# Fitting a nanobody to ferrous iron transport protein A

A surface built from helices and strands presents a mixed chemical problem. Its hydrophobic side chains favor burial, while its charges and exposed backbone groups need new partners if a binder displaces their water. The site considered here, on ferrous iron transport protein A from the Terrabacteria group, is such a surface.

Target sequence: MILPIANTERDYVILEVAGTDKLRQYLASLGIIKGKSLRIMSQGKTGTIILVNETRLALNYDIAKLITIA

Starting nanobody: QVQLQESGGGLVQAGGSLRLSCAASEHTDRIKTMGWFRQAPGKEREFVAAIDWRVGYPYYADSVKGRFTISRDNAKRTQYLQMSSLKPEDTAVYYCAAAVVVRLSDSSSYVDYWGQGTQVTVSS

Predicted structure:
């Protein structure tokens, strides 16, 4: 499922990351790459907050929708 | 405590350019993102641009893409906003912003530090 529709307070495994090469490389540098885990801290009108590699990230929907998880 | 100081605002004719600067005080290793918001008279503060402090990945509001460029110089603890092809609707007070989280978001909710603001006025 895509990140923005997933339940909060849970861990997921990243299955796929879409987007331009530059965006994917940047996201990978933050730990957002296939096979890594993330936790969804909150979902809301302001976007999705995740925890990955001990770092909190705030993502707009247009970025969050590019991340497929299970 | 981080303090942000803007400079470079002023009056410019439509089609012109300005470069804004924002210097941060010491202790910038906690800062993960810097950027700019703006507020026109009678309107809410809106996102302009942000930049990842470590690697320099930029993020822009749609209204400024292709006209504005954000950059940073970590050694000087300074971020820059190069504004080109300025329009009267770009007239606003521009606020430097900094956050202790990595953000790819246009929300002001994640801003931890604000500057005092610098006026940009674009005349026709």

Every structure and change in binding below is computed from a modelled interface, not measured. Residues are numbered sequentially along each chain, not by an antibody convention. All substitutions are in the nanobody's binding loops (CDR1, CDR2 and CDR3), and each design is compared with its parent, the best design so far.

## The binding loops

Design 1 combines Tyr59→Trp/Arg103→Tyr/Asp106→Ser, and predicted affinity is essentially unchanged. It enlarges a CDR2 ring and removes opposite charges from CDR3. Neither it nor the starting nanobody can be placed reliably on the target, so contacts cannot explain the result.

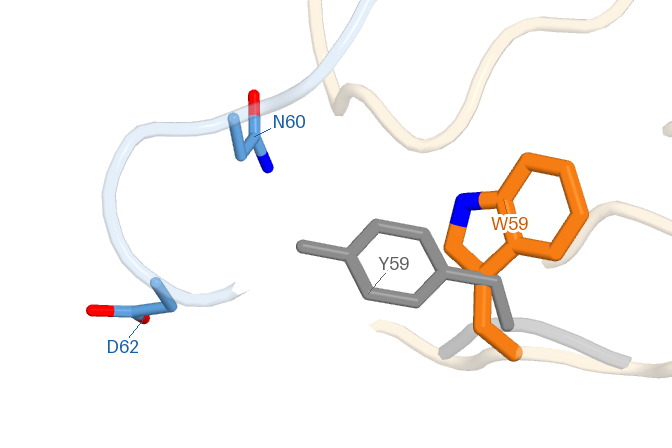
Tyr59→Trp near target Asn60 and Asp62, with the old side chain gray, the new one orange and target residues blue. Each close-up shows one of several predicted models, with close polar atoms joined by dashes; some don't hold up in repeat predictions, and the text doesn't count them.

Design 2, Val55→Ile/Tyr57→Arg in CDR2, brings a predicted loss. Trading an aromatic ring for a flexible cation is the larger chemical change, but the binding geometry is too uncertain to assign a cause.

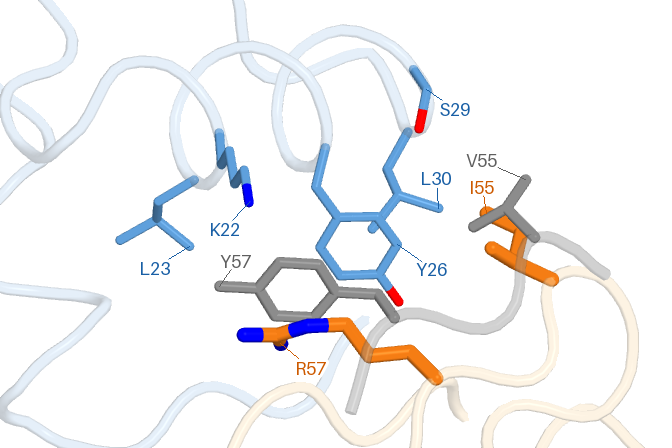
Val55→Ile/Tyr57→Arg with target Lys22, Leu23, Tyr26, Ser29 and Leu30.

Design 3 makes Val102→Ile in CDR3 and is about level with the parent. The extra methylene group leaves the nanobody's placement unresolved.

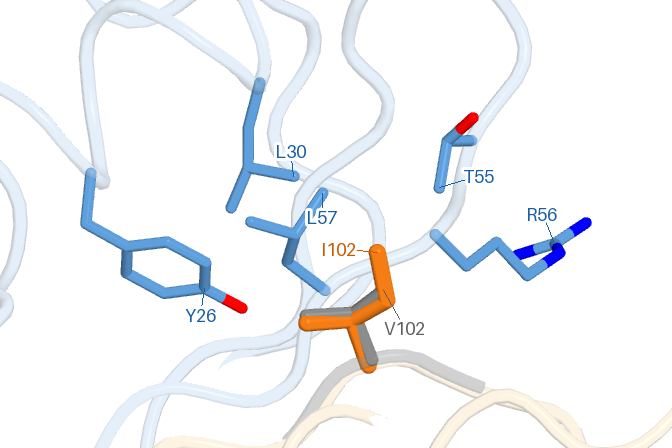
Val102→Ile among target Tyr26, Leu30, Thr55, Arg56 and Leu57.

With Leu104→Trp/Asp106→His/Tyr110→Glu in design 4, predicted affinity decreases. Bulk and charge shift together across CDR3, and no dependable structure separates their effects.

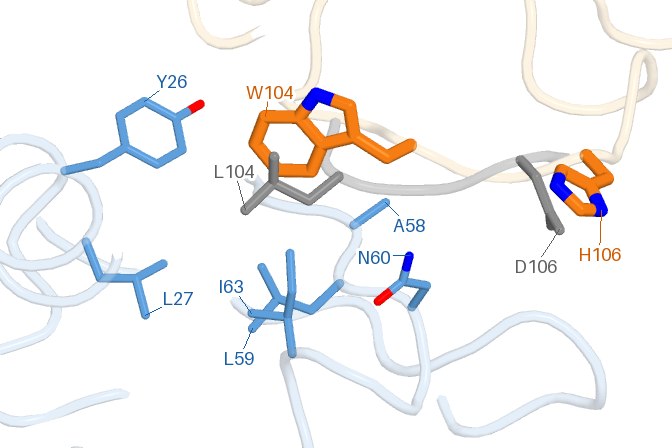
Leu104→Trp/Asp106→His near target Tyr26, Leu59, Asn60 and Ile63.

Design 5, Val102→Met/Asp106→Asn, gives no appreciable predicted change. A more flexible hydrophobic side chain and a neutral amide in CDR3 still yield no clear binding mode.

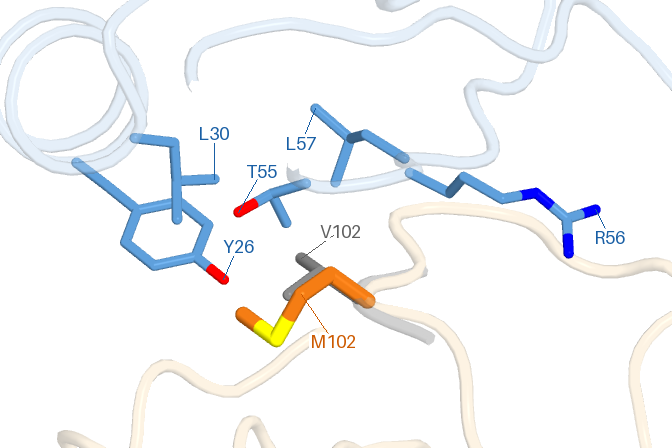
Val102→Met with target Tyr26, Leu30 and Leu57.

Design 6 carries Tyr57→Asn/Ser105→Leu and is inferior by the score. CDR2 loses a ring while CDR3 exchanges a hydroxyl for hydrocarbon; with the placement uncertain, either could be responsible.

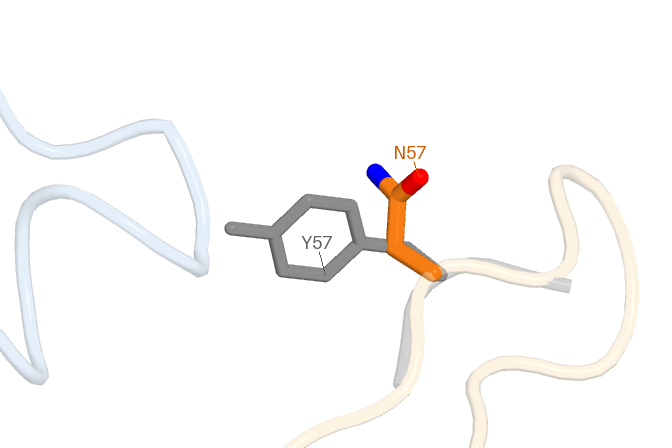
Tyr57→Asn, with the parent overlaid on the new pose and no target residue close enough to draw.

In design 7, Tyr57→Glu/Arg103→Gly/Tyr110→Asn produces a predicted loss. Contacts remain unreliable, although each design that puts a nonaromatic residue at binder position 57 has fallen below the parent.

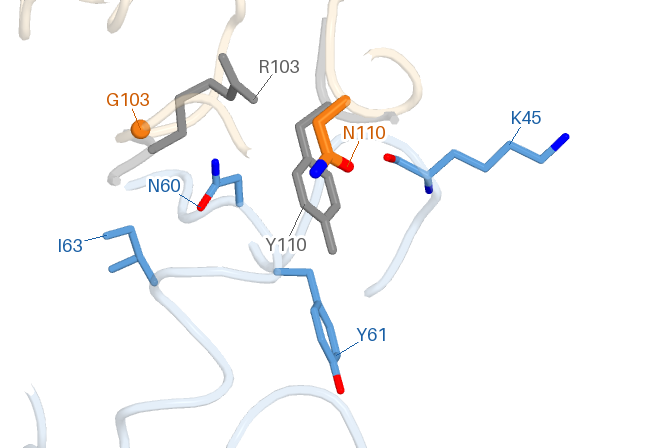
Arg103→Gly/Tyr110→Asn near target Lys45, Asn60, Tyr61 and Ile63, with the parent overlaid on the new pose.

Design 8, Val55→Ile/Tyr59→Ser/Val101→Gly, roughly ties with the parent and also lacks a trustworthy orientation. Its tolerance of Ile55 suggests that Arg57 is the costlier part of design 2.

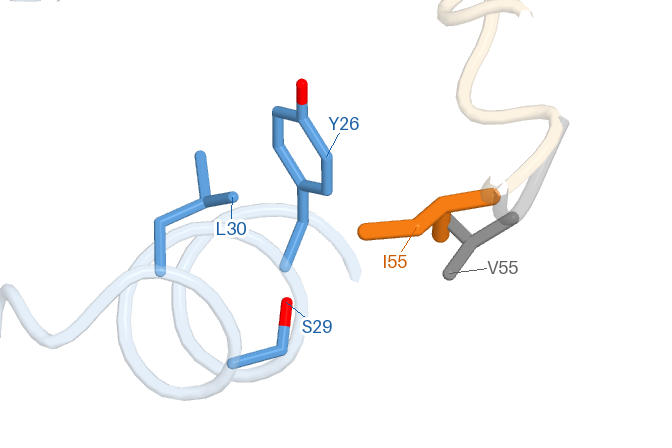
Val55→Ile beside target Tyr26, Ser29 and Leu30.

Design 9 alters each loop with Arg30→Ser/Tyr57→Phe/Asp106→Asn, and predicted affinity holds steady. Although no contacts can be trusted, this hints that the ring at binder position 57 matters more than its hydroxyl.

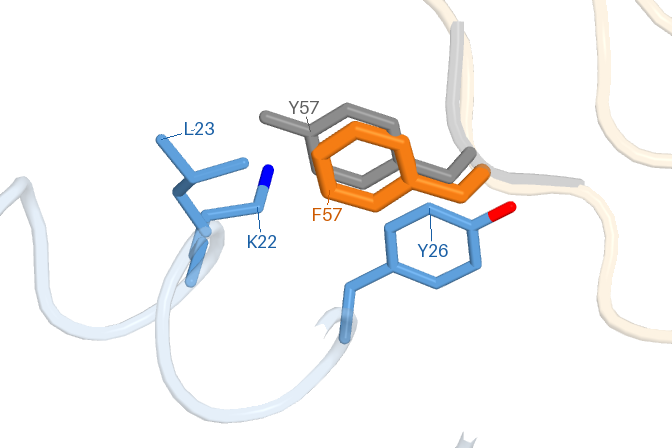
Tyr57→Phe beside target Lys22, Leu23 and Tyr26.

## CDR3 and the target's strands

Design 10, Ser107→Asp, makes little difference to predicted affinity. The added negative charge does not settle the binding mode, and the starting nanobody remains the parent.

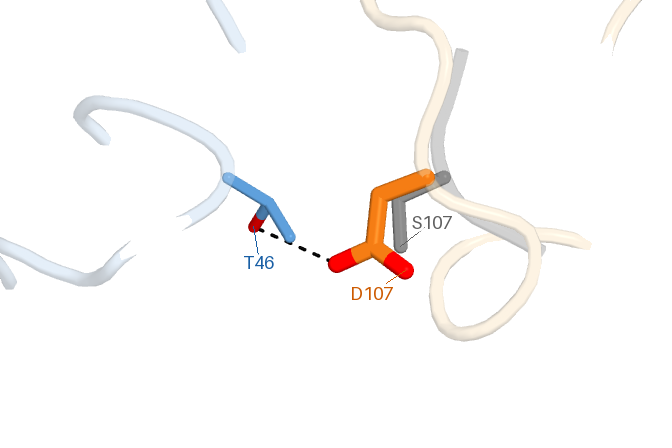
Ser107→Asp next to target Thr46.

Design 11 introduces Ser105→Asn, and predicted affinity increases. Unlike its parent, this nanobody takes a well-defined position on the target. Its Asn105 rests against target Ala58, Leu59 and Asn60, and hydrogen-bonds to Asn60 and the backbone of Thr46. An amide reaches farther than a serine hydroxyl and has separate donor and acceptor groups, which plausibly lets it bridge these neighboring target loops. The substitution is carried forward.

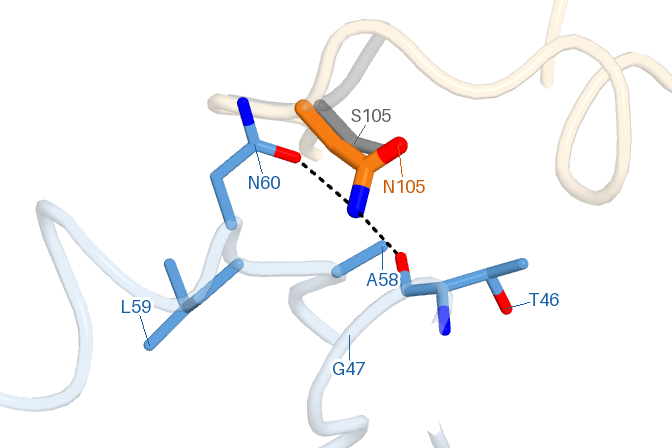
Ser105→Asn among target Thr46, Gly47, Ala58, Leu59 and Asn60.

Design 12 adds Thr33→Ser/Val100→Gly/Val102→Ile, for a large predicted gain. Binder positions 33, in CDR1, and 100, in CDR3, have no persistent target contact before or after. Ile102, like the valine it replaces, lies against target Leu57 and forms main-chain hydrogen bonds with the backbone of Arg56 and Ala58, as adjacent strands do in a sheet. Elsewhere, binder Tyr110 gains a hydrogen bond to the backbone of target Thr46.

The smaller residues may let CDR3 settle more favorably, but no one substitution can take the credit; Ile102 alone is neutral in design 3, on a different parent. All three pass into the new parent.

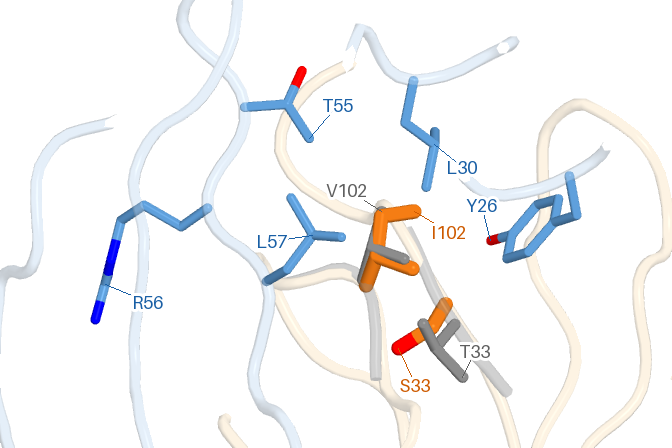
Thr33→Ser/Val102→Ile with target Tyr26, Leu30, Thr55, Arg56 and Leu57.

## The helix face and the adjoining strand

Design 13, Val55→Ala/Tyr57→Glu, is far inferior by the score. In the parent, Val55 and Tyr57 both lean on Tyr26 of the target helix, and Tyr57 also meets target Lys22. Ala55 only grazes Tyr26, while Glu57 retains Tyr26 but loses Lys22, despite their opposite charges. Hydrogen bonds also disappear from binder Asn105 and Asp106 to target Asn60, and from binder Tyr110 to target Thr46. Reduced nonpolar cover of the helix may therefore unsettle CDR3 as well.

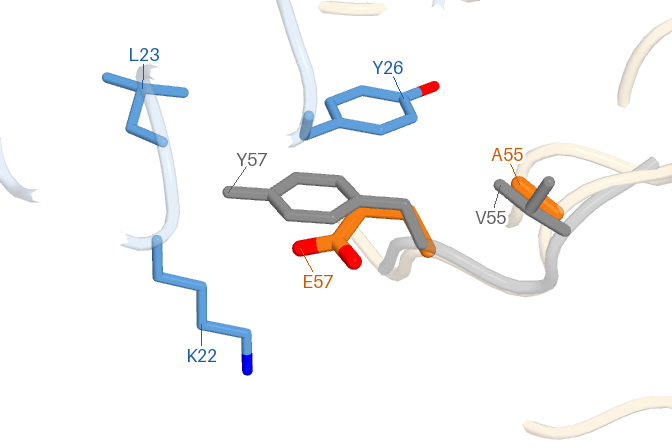
Val55→Ala/Tyr57→Glu beside target Lys22, Leu23 and Tyr26.

With Tyr57→Phe/Tyr59→His/Leu104→Asp in design 14, predicted affinity decreases sharply. The parent's Tyr59 hydrogen-bonds to target Asn60. Its Leu104 nestles among target Tyr26, Leu59 and Ile63 while pairing with the backbone of Ala58 and Asn60. The variant can no longer be positioned reliably. A carboxylate in that hydrophobic recess is a likely cause, since burying a charge is costly, but the CDR2 substitutions may contribute.

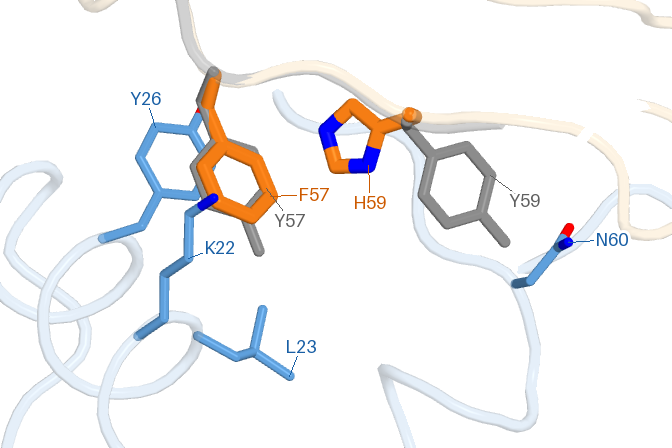
Tyr57→Phe/Tyr59→His overlaid on the parent's pose, with target Lys22, Leu23, Tyr26 and Asn60.

Design 15, Val101→Glu/Ser108→Pro in CDR3, incurs a large predicted loss. Glu101 preserves valine's contact with target Arg56 and adds a salt bridge to it. Binder position 108 makes no lasting contact in either form, but Tyr110 loses its bond to the backbone of target Thr46. Proline may distort the loop, or the ion pair may not repay the cost of shedding water. A new salt bridge does not guarantee a better design.

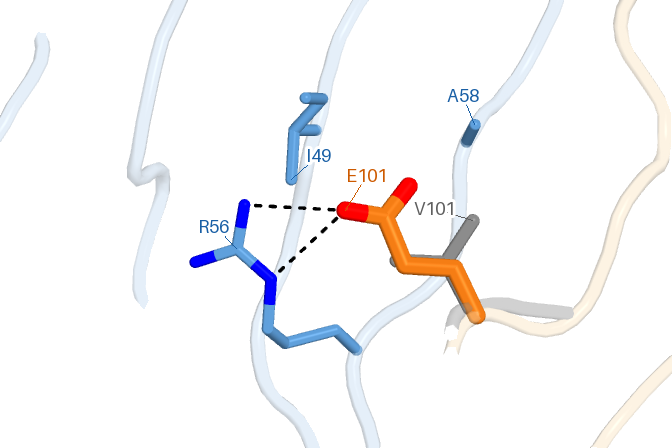
Val101→Glu with target Ile49, Arg56 and Ala58.

Design 16 makes Asp52→Thr/Arg54→Glu in CDR2, and predicted affinity decreases greatly. Thr52 touches and hydrogen-bonds to target Tyr26 just as aspartate does, and Glu54 gives up only a glancing contact with target Ser29 and Leu30. These small differences do not explain so large a loss.

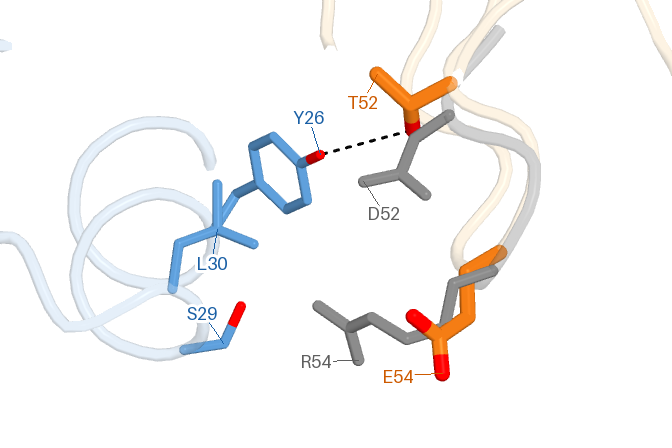
Asp52→Thr/Arg54→Glu near target Tyr26, Ser29 and Leu30.

## The middle of CDR3

Design 17, Arg103→Leu/Ser107→Asp, is superior by the score. Leu103, like arginine before it, merely brushes target Ala58. Asp107 keeps serine's contact with target Thr46 and adds a hydrogen bond to it. The surrounding network rearranges: binder Asn105 gains a bond to the backbone of target Leu59, while Asn105 and Asp106 lose theirs to target Asn60, and Tyr110 loses its bond to the Thr46 backbone.

A carboxylate is a good acceptor for a threonine hydroxyl, which may help here. However, Asp107 alone is neutral in the starting nanobody, and replacing the arginine could also matter. Both substitutions are carried forward.

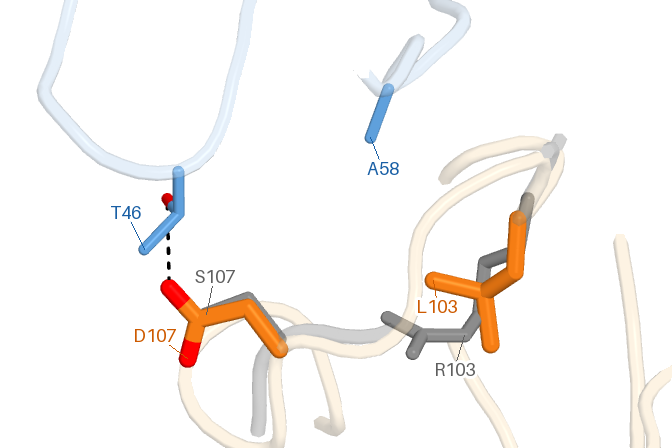
Arg103→Leu/Ser107→Asp with target Thr46 and Ala58.

Design 18 introduces Leu104→Phe and suffers a large predicted loss. Phenylalanine retains leucine's contacts with target Tyr26, Leu59 and Ile63, keeps the backbone pairing with Ala58 and Asn60, and even reaches Leu23. No lost contact accounts for the result. The recess probably suits a branched aliphatic group better than a broad, rigid ring, an inference consistent with the loss in design 4, which includes Trp104.

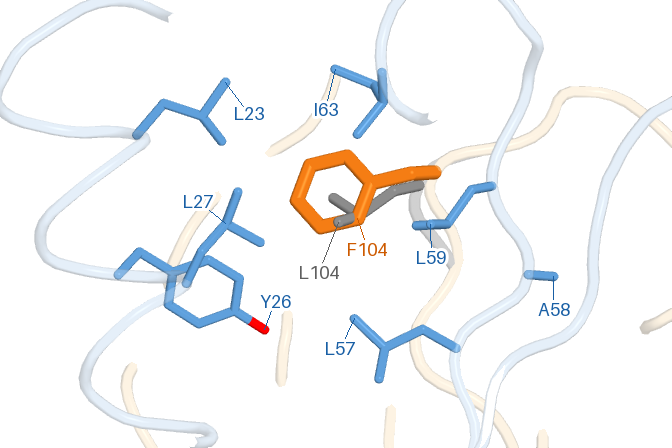
Leu104→Phe among target Leu23, Tyr26, Leu27, Leu59 and Ile63.

## The assembled interface

Design 17 is the best overall. It carries Thr33→Ser/Val100→Gly/Val102→Ile/Arg103→Leu/Ser105→Asn/Ser107→Asp, has a confidently modelled interface and shows a large predicted gain over the start.

Final sequence: QVQLQESGGGLVQAGGSLRLSCAASEHTDRIKSMGWFRQAPGKEREFVAAIDWRVGYPYYADSVKGRFTISRDNAKRTQYLQMSSLKPEDTAVYYCAAAGVILLNDDSSYVDYWGQGTQVTVSS

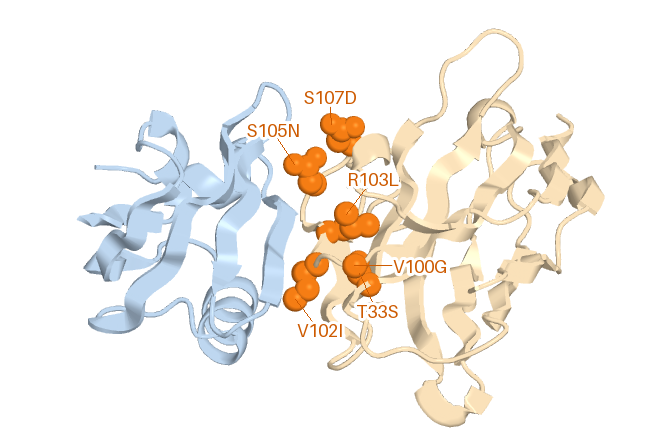
The final complex, with the target pale blue, the binder pale orange and side chains that differ from the start as orange spheres.

The predictions favor a CDR3 whose backbone, at positions 102 and 104, pairs with target Arg56, Ala58 and Asn60 while aliphatic side chains fill the space alongside. Binder Ile102 meets target Leu30, Thr55 and Leu57, and binder Leu104 fits among target Tyr26, Leu59 and Ile63. Around target Thr46 they favor hydrogen-bonding partners: binder Asn105, the only substitution to give a predicted gain alone, together with Asp107 and Tyr110. Small residues at binder positions 33 and 100 accompany a large predicted gain, although their separate roles are unknown.

In CDR2, the predictions favor keeping Asp52, Val55 and an aromatic residue at 57 around target Tyr26, with binder Tyr59 bonded to target Asn60. They most directly disfavor phenylalanine at binder position 104. Combined substitutions also caution against tryptophan or aspartate there, nonaromatic polar residues at 57, and the pairs Glu101/Pro108 and Thr52/Glu54. At this site, an added contact appears useful only when the shape of the side chain and its loop also suit the target.